# Design review: a minibinder for replication initiator protein A

The target was replication initiator protein A from Enterococcus faecium.

Target sequence: MNEKEVESLVEKQGYSNSDIYAELYYQYPIFLNVNEKYKKMKLSSKLVYMLLKDRNRLSLKNNLYDENQKIFLIFEIKNLVEISGMSKNTILSALDELQKVKLLVKRKNGFNKSKMQMFPNFYYLLKPVLCKDDVYKINKITHQENRQKNLIVQNLNYATHQ

Starting binder: DDDDDDDSGSGFSFTDEDLEDFSAFLEAKRKARRASGSSSSGLLTPAEIPYYLREFMLRKAAAAQ

Predicted structure:
């Protein structure tokens, strides 16, 4: 692009100091970049975690939870491919990594011999396990250090070591 | 230990429309349980959920005949 084309594009589409940032977004939990085990995960696995966390809202809307109030997910891999733009193999590898670090559990639902087809699996998205140092770092980033001292359980999205 | 739970072209299709239909199917089961008095909440156990998903998929497949 030449200088005039750049100036025109910025004028049309550049964010202005008068813009109000009220966009919808996927939640990127800070623990993914703080805890050393989760921090080392591939970016594709972190993205899949965020997409599945958002899909928990769809499951809740459809009352997809058991008597223990645990939300379960049902999805096709091709849907994750479509919404993310990642390849099927990248998605499958991400799902495997999430299971290895215990952020996801897959429950097999078996094979139907008459139809020669697998029944859909269902999944549970898991909260992280964090140490005290991880929680401290997260709260410093989010300016919640004093709230943590006053609120023993302030974030229900993770478990701590006992 | 098997990888046949991969959602390649060998599995039952489960779209977001199926999700809504399955939601209604489960709610019918919860209502029936509440009406029978066996449970006040009607909520299903973790073991019952996969069973009803299989039943739903088979009924859907039969209805498509």
């Amino acid at each position: 692009m030449n200088e005039k084309e750049v100036e025109s594009l910025v004028e049309k589409q550049g964010y202005s100091n008068s813009d109000i940032y009220a966009e919808l977004y996927y939640q990127y939990p800070i623990f993914l970049n703080v805890n050393e085990k989760y921090k080392k995960m591939k970016l594709s696995s972190k993205l899949v975690y965020m997409l599945l966390k958002d899909r928990n809202r769809l499951s809740l809307k459809n009352n997809l939870y058991d008597e223990n109030q645990k939300i379960f997910l049902i999805f096709e891999i091709k849907n994750l491919v479509e919404i993310s733009g990642m390849s099927k193999n990248t998605i499958l590898s991400a799902l495997d990594e999430l299971q290895k670090v215990k952020l996801l559990v897959k429950r097999k639902n078996g094979f139907n011999k008459s139809k020669m087809q697998m029944f859909p699996n269902f999944y549970y998205l898991l909260k992280p396990v964090l140490c005290k140092d991880d929680v401290y770092k997260i709260n410093k980033i989010t300016h919640q250090e004093n709230r943590q001292k006053n609120l023993i359980v302030q974030n229900l999205n993770y478990a701590t070591h006992q | 230990d098997d990888d046949d739970d991969d959602d390649s072209g060998s599995g039952f299709s489960f779209t977001d429309e199926d999700l809504e239909d399955f939601s209604a199917f489960l709610e019918a089961k919860r209502k029936a349980r509440r009406a029978s008095g066996s449970s006040s909440s009607g909520l299903l156990t973790p073991a019952e959920i996969p069973y009803y998903l299989r039943e739903f998929m088979l009924r859907k497949a039969a209805a498509a005949q």

All structures and outcomes were computed rather than measured, with each effect judged by comparing predicted interfaces.

1. Asp16→Phe replaced a residue in the binder's first helix that formed a salt bridge with target Arg55. The change was predicted to make the binder less sticky toward the target, and it was dropped. The ring lay against target Arg55, Leu58 and Asn79, while binder Ser10 lost its backbone hydrogen bond to target Met118. Nonpolar contact was probably a poor exchange for the charge pair.

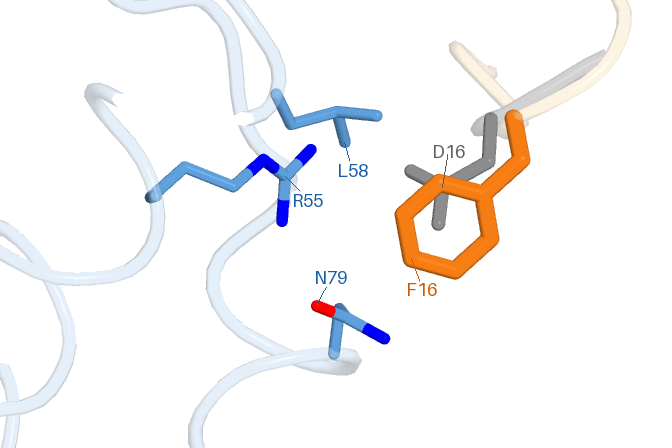
Asp16→Phe beside target Arg55, Leu58 and Asn79, with the old side chain gray, the new one orange and target residues blue. In every panel, a dashed line is a polar contact in that particular model; the text counts only contacts that most of the models share.

2. Asp16→Trp + Thr45→Tyr + Pro50→Ser + Arg54→Tyr altered binder residues that had touched target Arg55, Glu67, Phe122 and, in the case of Arg54, Asn109 and Phe119. The variant was a far weaker binder in prediction and was discarded. It could not be placed reliably on the target, so no single change could be blamed.

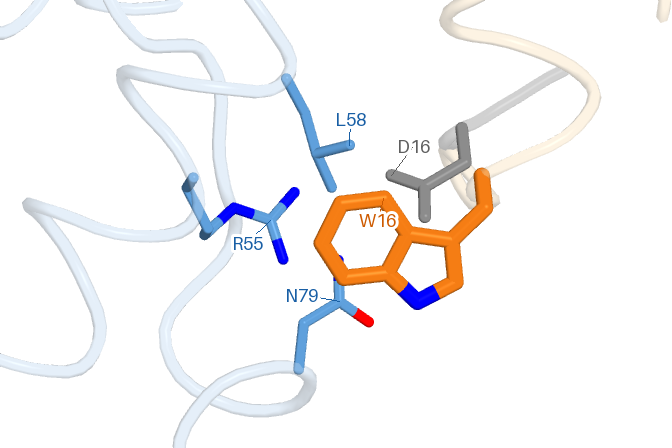
Asp16→Trp with target Arg55, Leu58 and Asn79.

3. Asp7→Ser removed a charge from the binder's acidic N-terminal tail, where it had only grazed target Ile77 and Lys88. Predicted binding held, and the working design stayed as it was. Serine still brushed Lys88, and binder Asp3 gained a salt bridge to target Lys106. The old side chain had apparently contributed little.

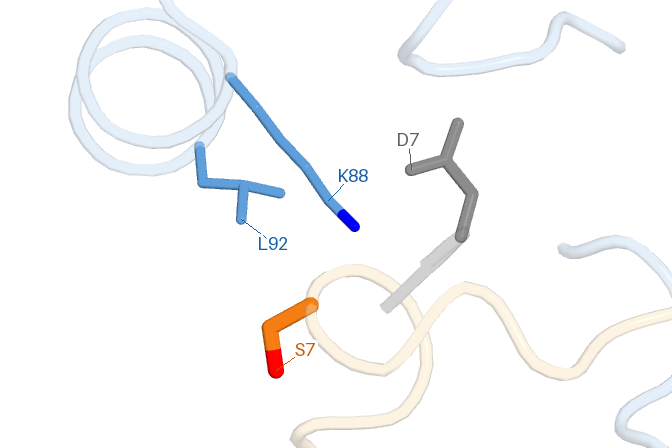
Asp7→Ser near target Lys88 and Leu92, with the old binder laid onto the new pose.

4. Arg54→Tyr changed a residue in the binder's second helix that hydrogen-bonded to target Asn109 and rested against Asn109 and Phe119. This made for a far worse binder in the model and was rejected. Tyrosine met target Phe111 and Phe119 but lost Asn109. In the binder's N-terminal loop, Ser10 lost its bond to target Met118, and Phe12 came away from target Asn112 and Lys115. The rigid ring may have fitted poorly where a flexible chain had served.

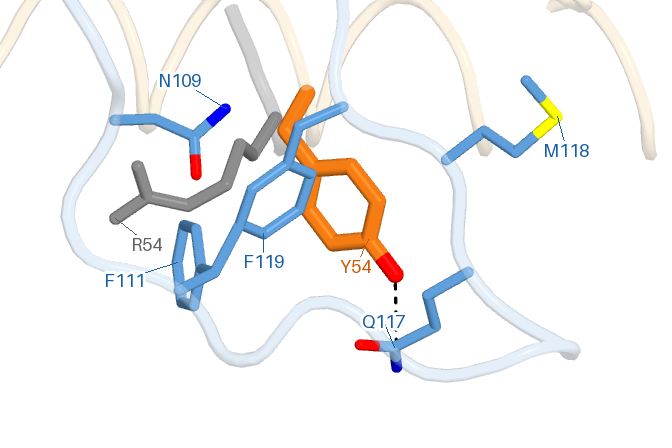
Arg54→Tyr among target Asn109, Phe111, Gln117, Met118 and Phe119.

5. Phe14→Asn replaced a ring, just ahead of the binder's first helix, that lay against target Ile74 and Pro120 while its backbone hydrogen-bonded to target Glu76. The binder was predicted to be far less sticky, and the change was dropped. Asparagine instead touched target Arg55 and Phe75 and bonded to the backbone of Ile74, and the surrounding loop rearranged. A small polar group probably could not replace the ring's cover of a hydrophobic patch.

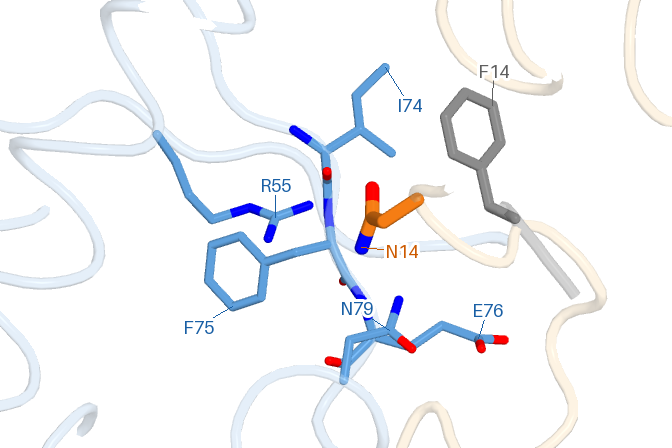
Phe14→Asn with target Arg55, Ile74, Phe75, Glu76 and Asn79, the old binder laid onto the new pose.

6. Ser10→Gly removed the side chain of a binder loop residue that shared a backbone hydrogen bond with target Met118. It left an about equally good binder in prediction and was not adopted. Glycine only skimmed target Met116, Gln117 and Met118, which suggested that the bond was dispensable.

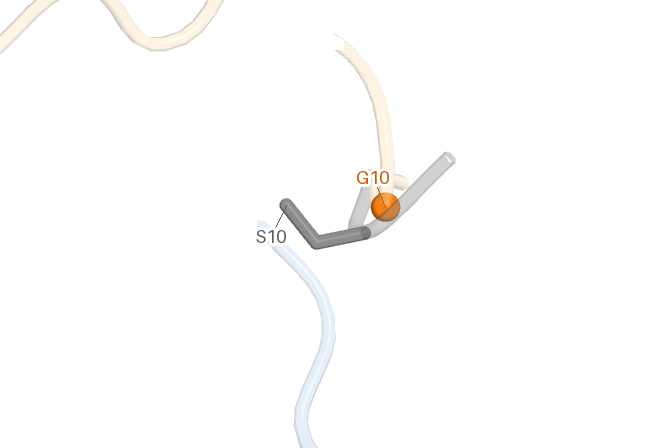
Ser10→Gly, with no target residue close enough to be drawn.

7. Gly11→Asp + Leu44→Phe + Thr45→Ser + Arg54→Ala came next. Binder Gly11 had brushed target Gln117 and Met118, Leu44 and Thr45 had held target Glu67, and Arg54 had touched target Asn109 and Phe119. Computed binding held, and the working design was retained. Asp11 had no stable partner, Phe44 and Ser45 kept the Glu67 contacts, and Ala54 touched only Phe119. The Asn109 bond and the same Ser10 and Phe12 contacts disappeared as in variant 4, so those losses alone probably did not explain the tyrosine's cost.

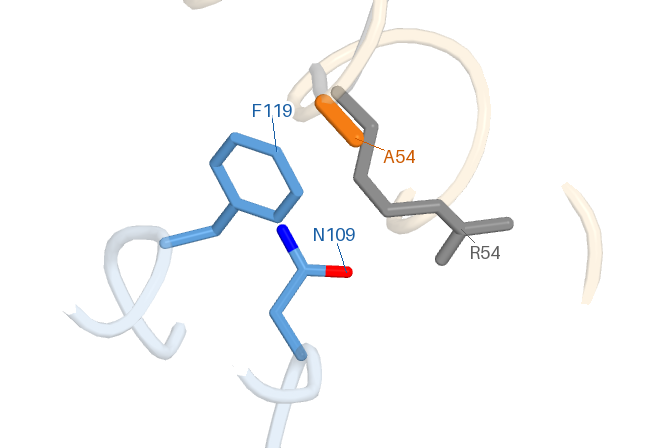
Arg54→Ala beside target Asn109 and Phe119.

8. Ser23→Gly trimmed a residue in the binder's first helix that touched target Asn62 and hydrogen-bonded to its backbone. This made for a better predicted binder, which became the working design. Glycine made only glancing contact with target Asn62 and Leu64, but binder Glu27 gained a hydrogen bond to target Asn63 and binder Ile49 reached target Phe122. Binder Arg54 lost target Asn109. Although glycine usually destabilizes a helix, removing the side chain may have let this one settle better against the target loop.

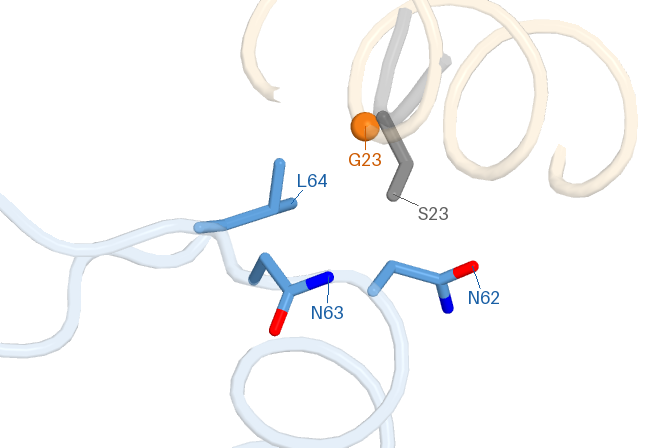
Ser23→Gly next to target Asn62, Asn63 and Leu64.

9. Asp4→Phe replaced a binder tail residue that, in the new working design, formed a salt bridge with target Lys106. The change was expected to make the binder less sticky and was dropped. The ring found target Phe111, Met116 and Met118. Those hydrophobic contacts apparently did not repay the loss of an acid near a basic surface.

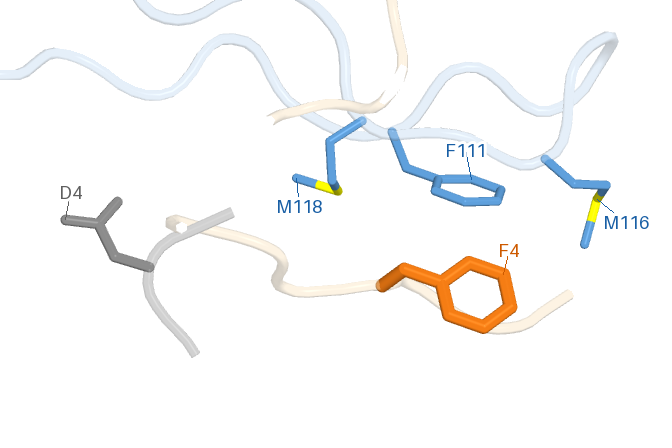
Asp4→Phe with target Phe111, Met116 and Met118, the old binder laid onto the new pose.

10. Asp5→Ala + Ser8→Lys + Glu27→Lys + Pro50→Phe made the binder less acidic. Asp5 had touched target Met118, Ser8 had no regular partner, Glu27 had bonded to target Asn63, and Pro50 had rested on target Arg107 and Phe122. The result was a far weaker binder in the model, and it was discarded. Ala5 and Lys8 made no lasting contact, Lys27 lost the Asn63 bond, and Phe50 met target Asn109 and Phe122. Binder Phe12 also lost its backbone bond to target Met118. Lost hydrogen bonds and the shift in charge were both plausible causes, but no change was isolated.

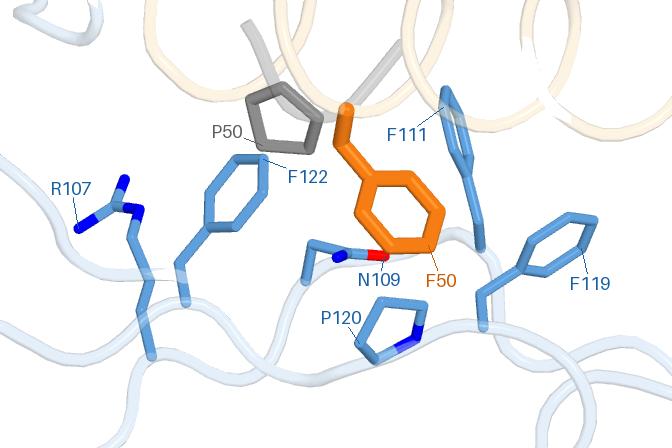
Pro50→Phe among target Arg107, Asn109, Phe111, Phe119, Pro120 and Phe122.

11. Phe12→Tyr + Leu19→Ile + Glu27→Asp + Pro50→Gln spanned the binder's loop and both helices. Phe12 had lain along target Asn112, Lys115 and Gln117 through Pro120, and Leu19 against target Leu58, Asn62 and Leu64. Glu27 had bonded to target Asn63, and Pro50 had touched target Arg107 and Phe122. Predicted binding improved, and all four changes entered the working design. Tyr12 hydrogen-bonded to the backbone of target Phe75 and, through its own backbone, to Gln117, while keeping Pro120. Ile19 added target Ile74, and Asp27 preserved the Asn63 bond. Gln50 kept the proline's contacts and bonded to target Asn109 and the Lys108 backbone. Added polar bonds around a preserved hydrophobic core may have explained the gain, though the credit belonged to the set.

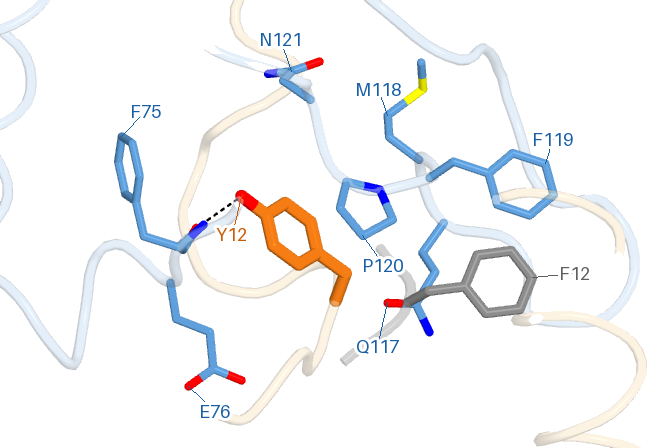
Phe12→Tyr with target Phe75, Glu76 and Gln117 through Asn121.

12. Ser13→Asp + Glu20→Asp + Pro46→Trp + Leu58→Phe altered a binder serine that hydrogen-bonded to target Glu76, along with residues touching target Asn62, Asp66 and Phe119, respectively. The variant made for a worse binder in prediction and was rejected. Asp20 bonded to Asn62, and Trp46 reached target Glu67 and Arg107, but Asp13 lost the Glu76 bond and Phe58 had no stable contact. Binder Ile19 and Phe22 also came away from target Leu64 and Phe72. Repulsion between Asp13 and Glu76 and a loosened hydrophobic core may both have contributed.

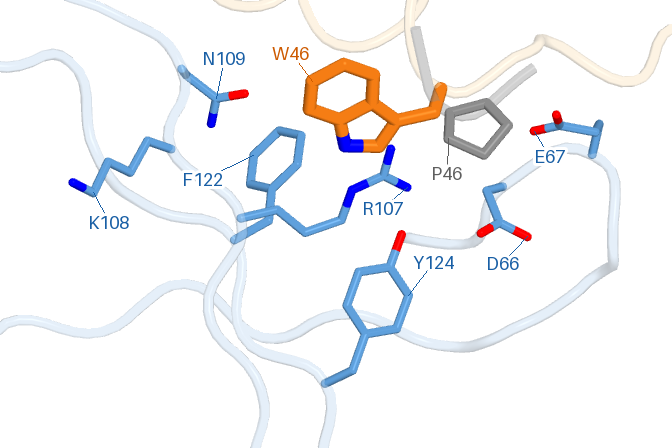
Pro46→Trp near target Asp66, Glu67, Arg107, Lys108, Asn109, Phe122 and Tyr124.

13. Asp4→Glu + Ser10→Ala + Phe14→Asp + Leu44→Ile combined changes at two binder positions now free of steady contact with changes at Phe14, on target Ile74 and Pro120, and Leu44, backbone-bonded to target Glu67. The binder was modelled as far less sticky, and the set was dropped. Glu4 stayed free, Ala10 grazed target Glu76, and Ile44 kept its backbone bond. Asp14 lost its hold on the target, and the salt bridge from binder Asp16 to target Arg55 disappeared. Given variant 5, removal of the ring was the likeliest cause.

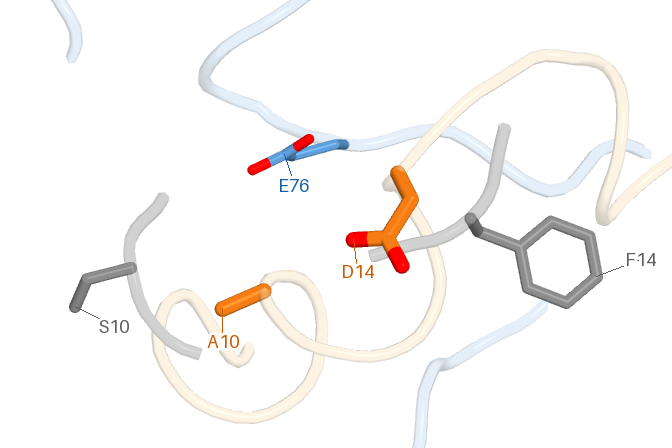
Phe14→Asp and Ser10→Ala near target Glu76, with the old binder laid onto the new pose.

14. Ile19→Arg + Phe22→Trp + Ile49→Ser + Arg54→Ile reworked the contact faces of both binder helices. Ile19, Phe22 and Ile49 had together covered target Leu58, Leu64, Phe72, Ile74 and Phe122, while Arg54 had touched target Phe119 and bonded to the Asn109 backbone. This left a far weaker predicted binder, which was discarded. The model found no dependable placement for it. Introducing charge, bulk and a small polar group into the hydrophobic core together probably disrupted the fit.

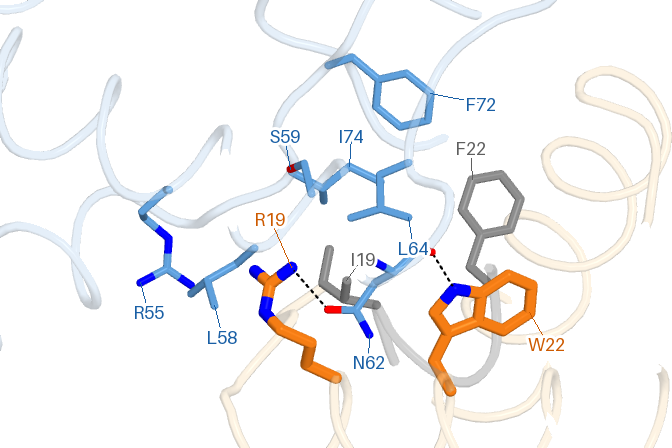
Ile19→Arg and Phe22→Trp with target Arg55, Leu58, Ser59, Asn62, Leu64, Phe72 and Ile74.

15. Phe14→Gln again replaced the binder ring on target Ile74 and Pro120. Computed binding worsened, and phenylalanine stayed. Glutamine kept both contacts and the backbone bond to target Glu76, but binder Tyr12 lost its bonds to target Phe75 and Gln117, and binder Ser13 lost Glu76. Its longer chain may have covered the patch better than asparagine or aspartate, consistent with the smaller penalty, while still falling short of the ring.

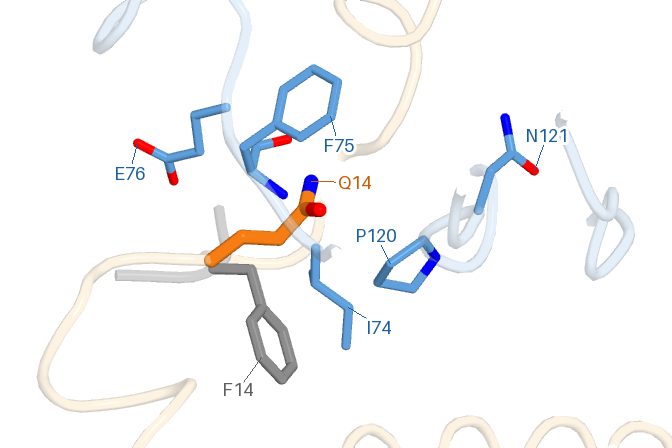
Phe14→Gln among target Ile74, Phe75, Glu76, Pro120 and Asn121.

16. Asp7→Leu + Gly9→Trp + Thr15→Asn + Arg54→Ser followed. Binder Asp7 now hydrogen-bonded to target Asn121 and Tyr123, Gly9 and Thr15 skimmed target Lys88 and Glu76, and Arg54 held target Asn109 and Phe119. The changes made for a worse binder in the model and were rejected. Leu7 and Asn15 had no stable partners, and Ser54 kept only Phe119. Trp9 settled on target Pro120, while binder Tyr12 lost Pro120 and its bond to target Phe75. The tryptophan may have displaced the tyrosine, though it was not tested alone.

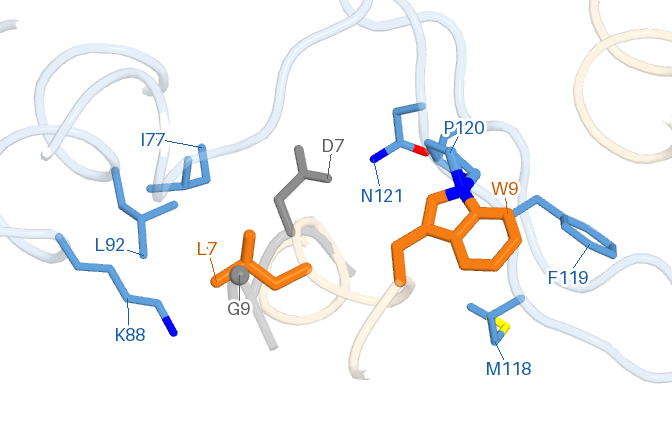
Asp7→Leu and Gly9→Trp with target Ile77, Lys88, Leu92 and Met118 through Asn121.

17. Asp6→Ala changed a binder tail residue that had no consistent target contact. It was predicted to leave the binder about as sticky as before and was not adopted. Alanine touched target Met118, and binder Asp5 and Asp7 formed salt bridges with target Lys106. The tail seemed able to exchange partners with little net effect.

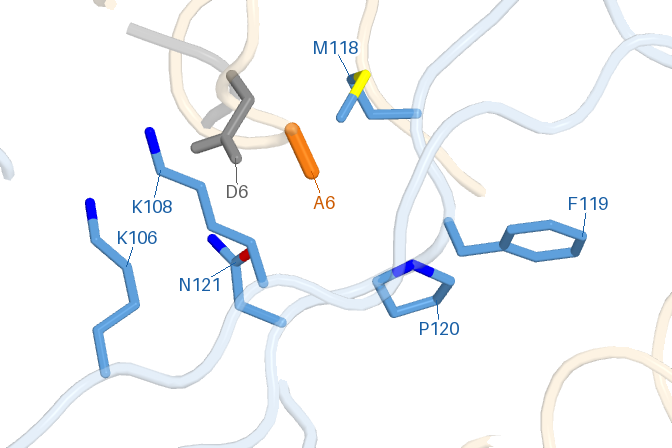
Asp6→Ala near target Lys106, Lys108 and Met118 through Asn121.

The best design overall was variant 11, carrying Phe12→Tyr + Leu19→Ile + Ser23→Gly + Glu27→Asp + Pro50→Gln. It was predicted to bind far better than the starting design, with a confidently modelled interface.

Final binder: DDDDDDDSGSGYSFTDEDIEDFGAFLDAKRKARRASGSSSSGLLTPAEIQYYLREFMLRKAAAAQ

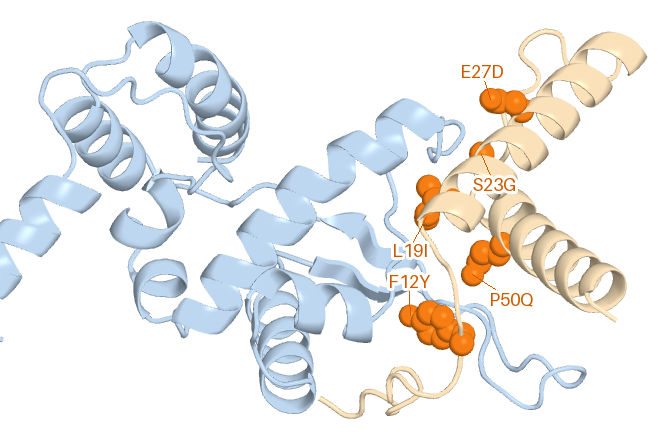
The whole final complex, with the target pale blue, the binder pale orange and the side chains that differ from the start as orange spheres.

The predictions favored hydrophobic cover of target Leu58, Leu64, Phe72, Ile74, Phe119, Pro120 and Phe122. Binder Phe14, Ile19, Phe22, Ile49, Leu53, Met57 and Leu58 supplied it, and the clearest preference was for the ring at position 14.

Around that core, the predictions favored an acid at binder position 16 facing target Arg55 and glycine at 23 beside target Asn62. Binder Tyr12, Asp27 and Gln50 provided hydrogen bonds to the target's Phe75 backbone, Asn63 and Asn109, respectively, although they were supported only as a group with Ile19. Binder Ser13 bonded to target Glu76, while position 44 held target Glu67 through its backbone and kept that bond with different side chains.

Single changes at binder positions 6, 7 and 10 mattered little where tested. The predictions argued against polar replacements for binder Phe14, phenylalanine in place of Asp4 or Asp16, tyrosine at 54, and wholesale changes to the helices' hydrophobic face.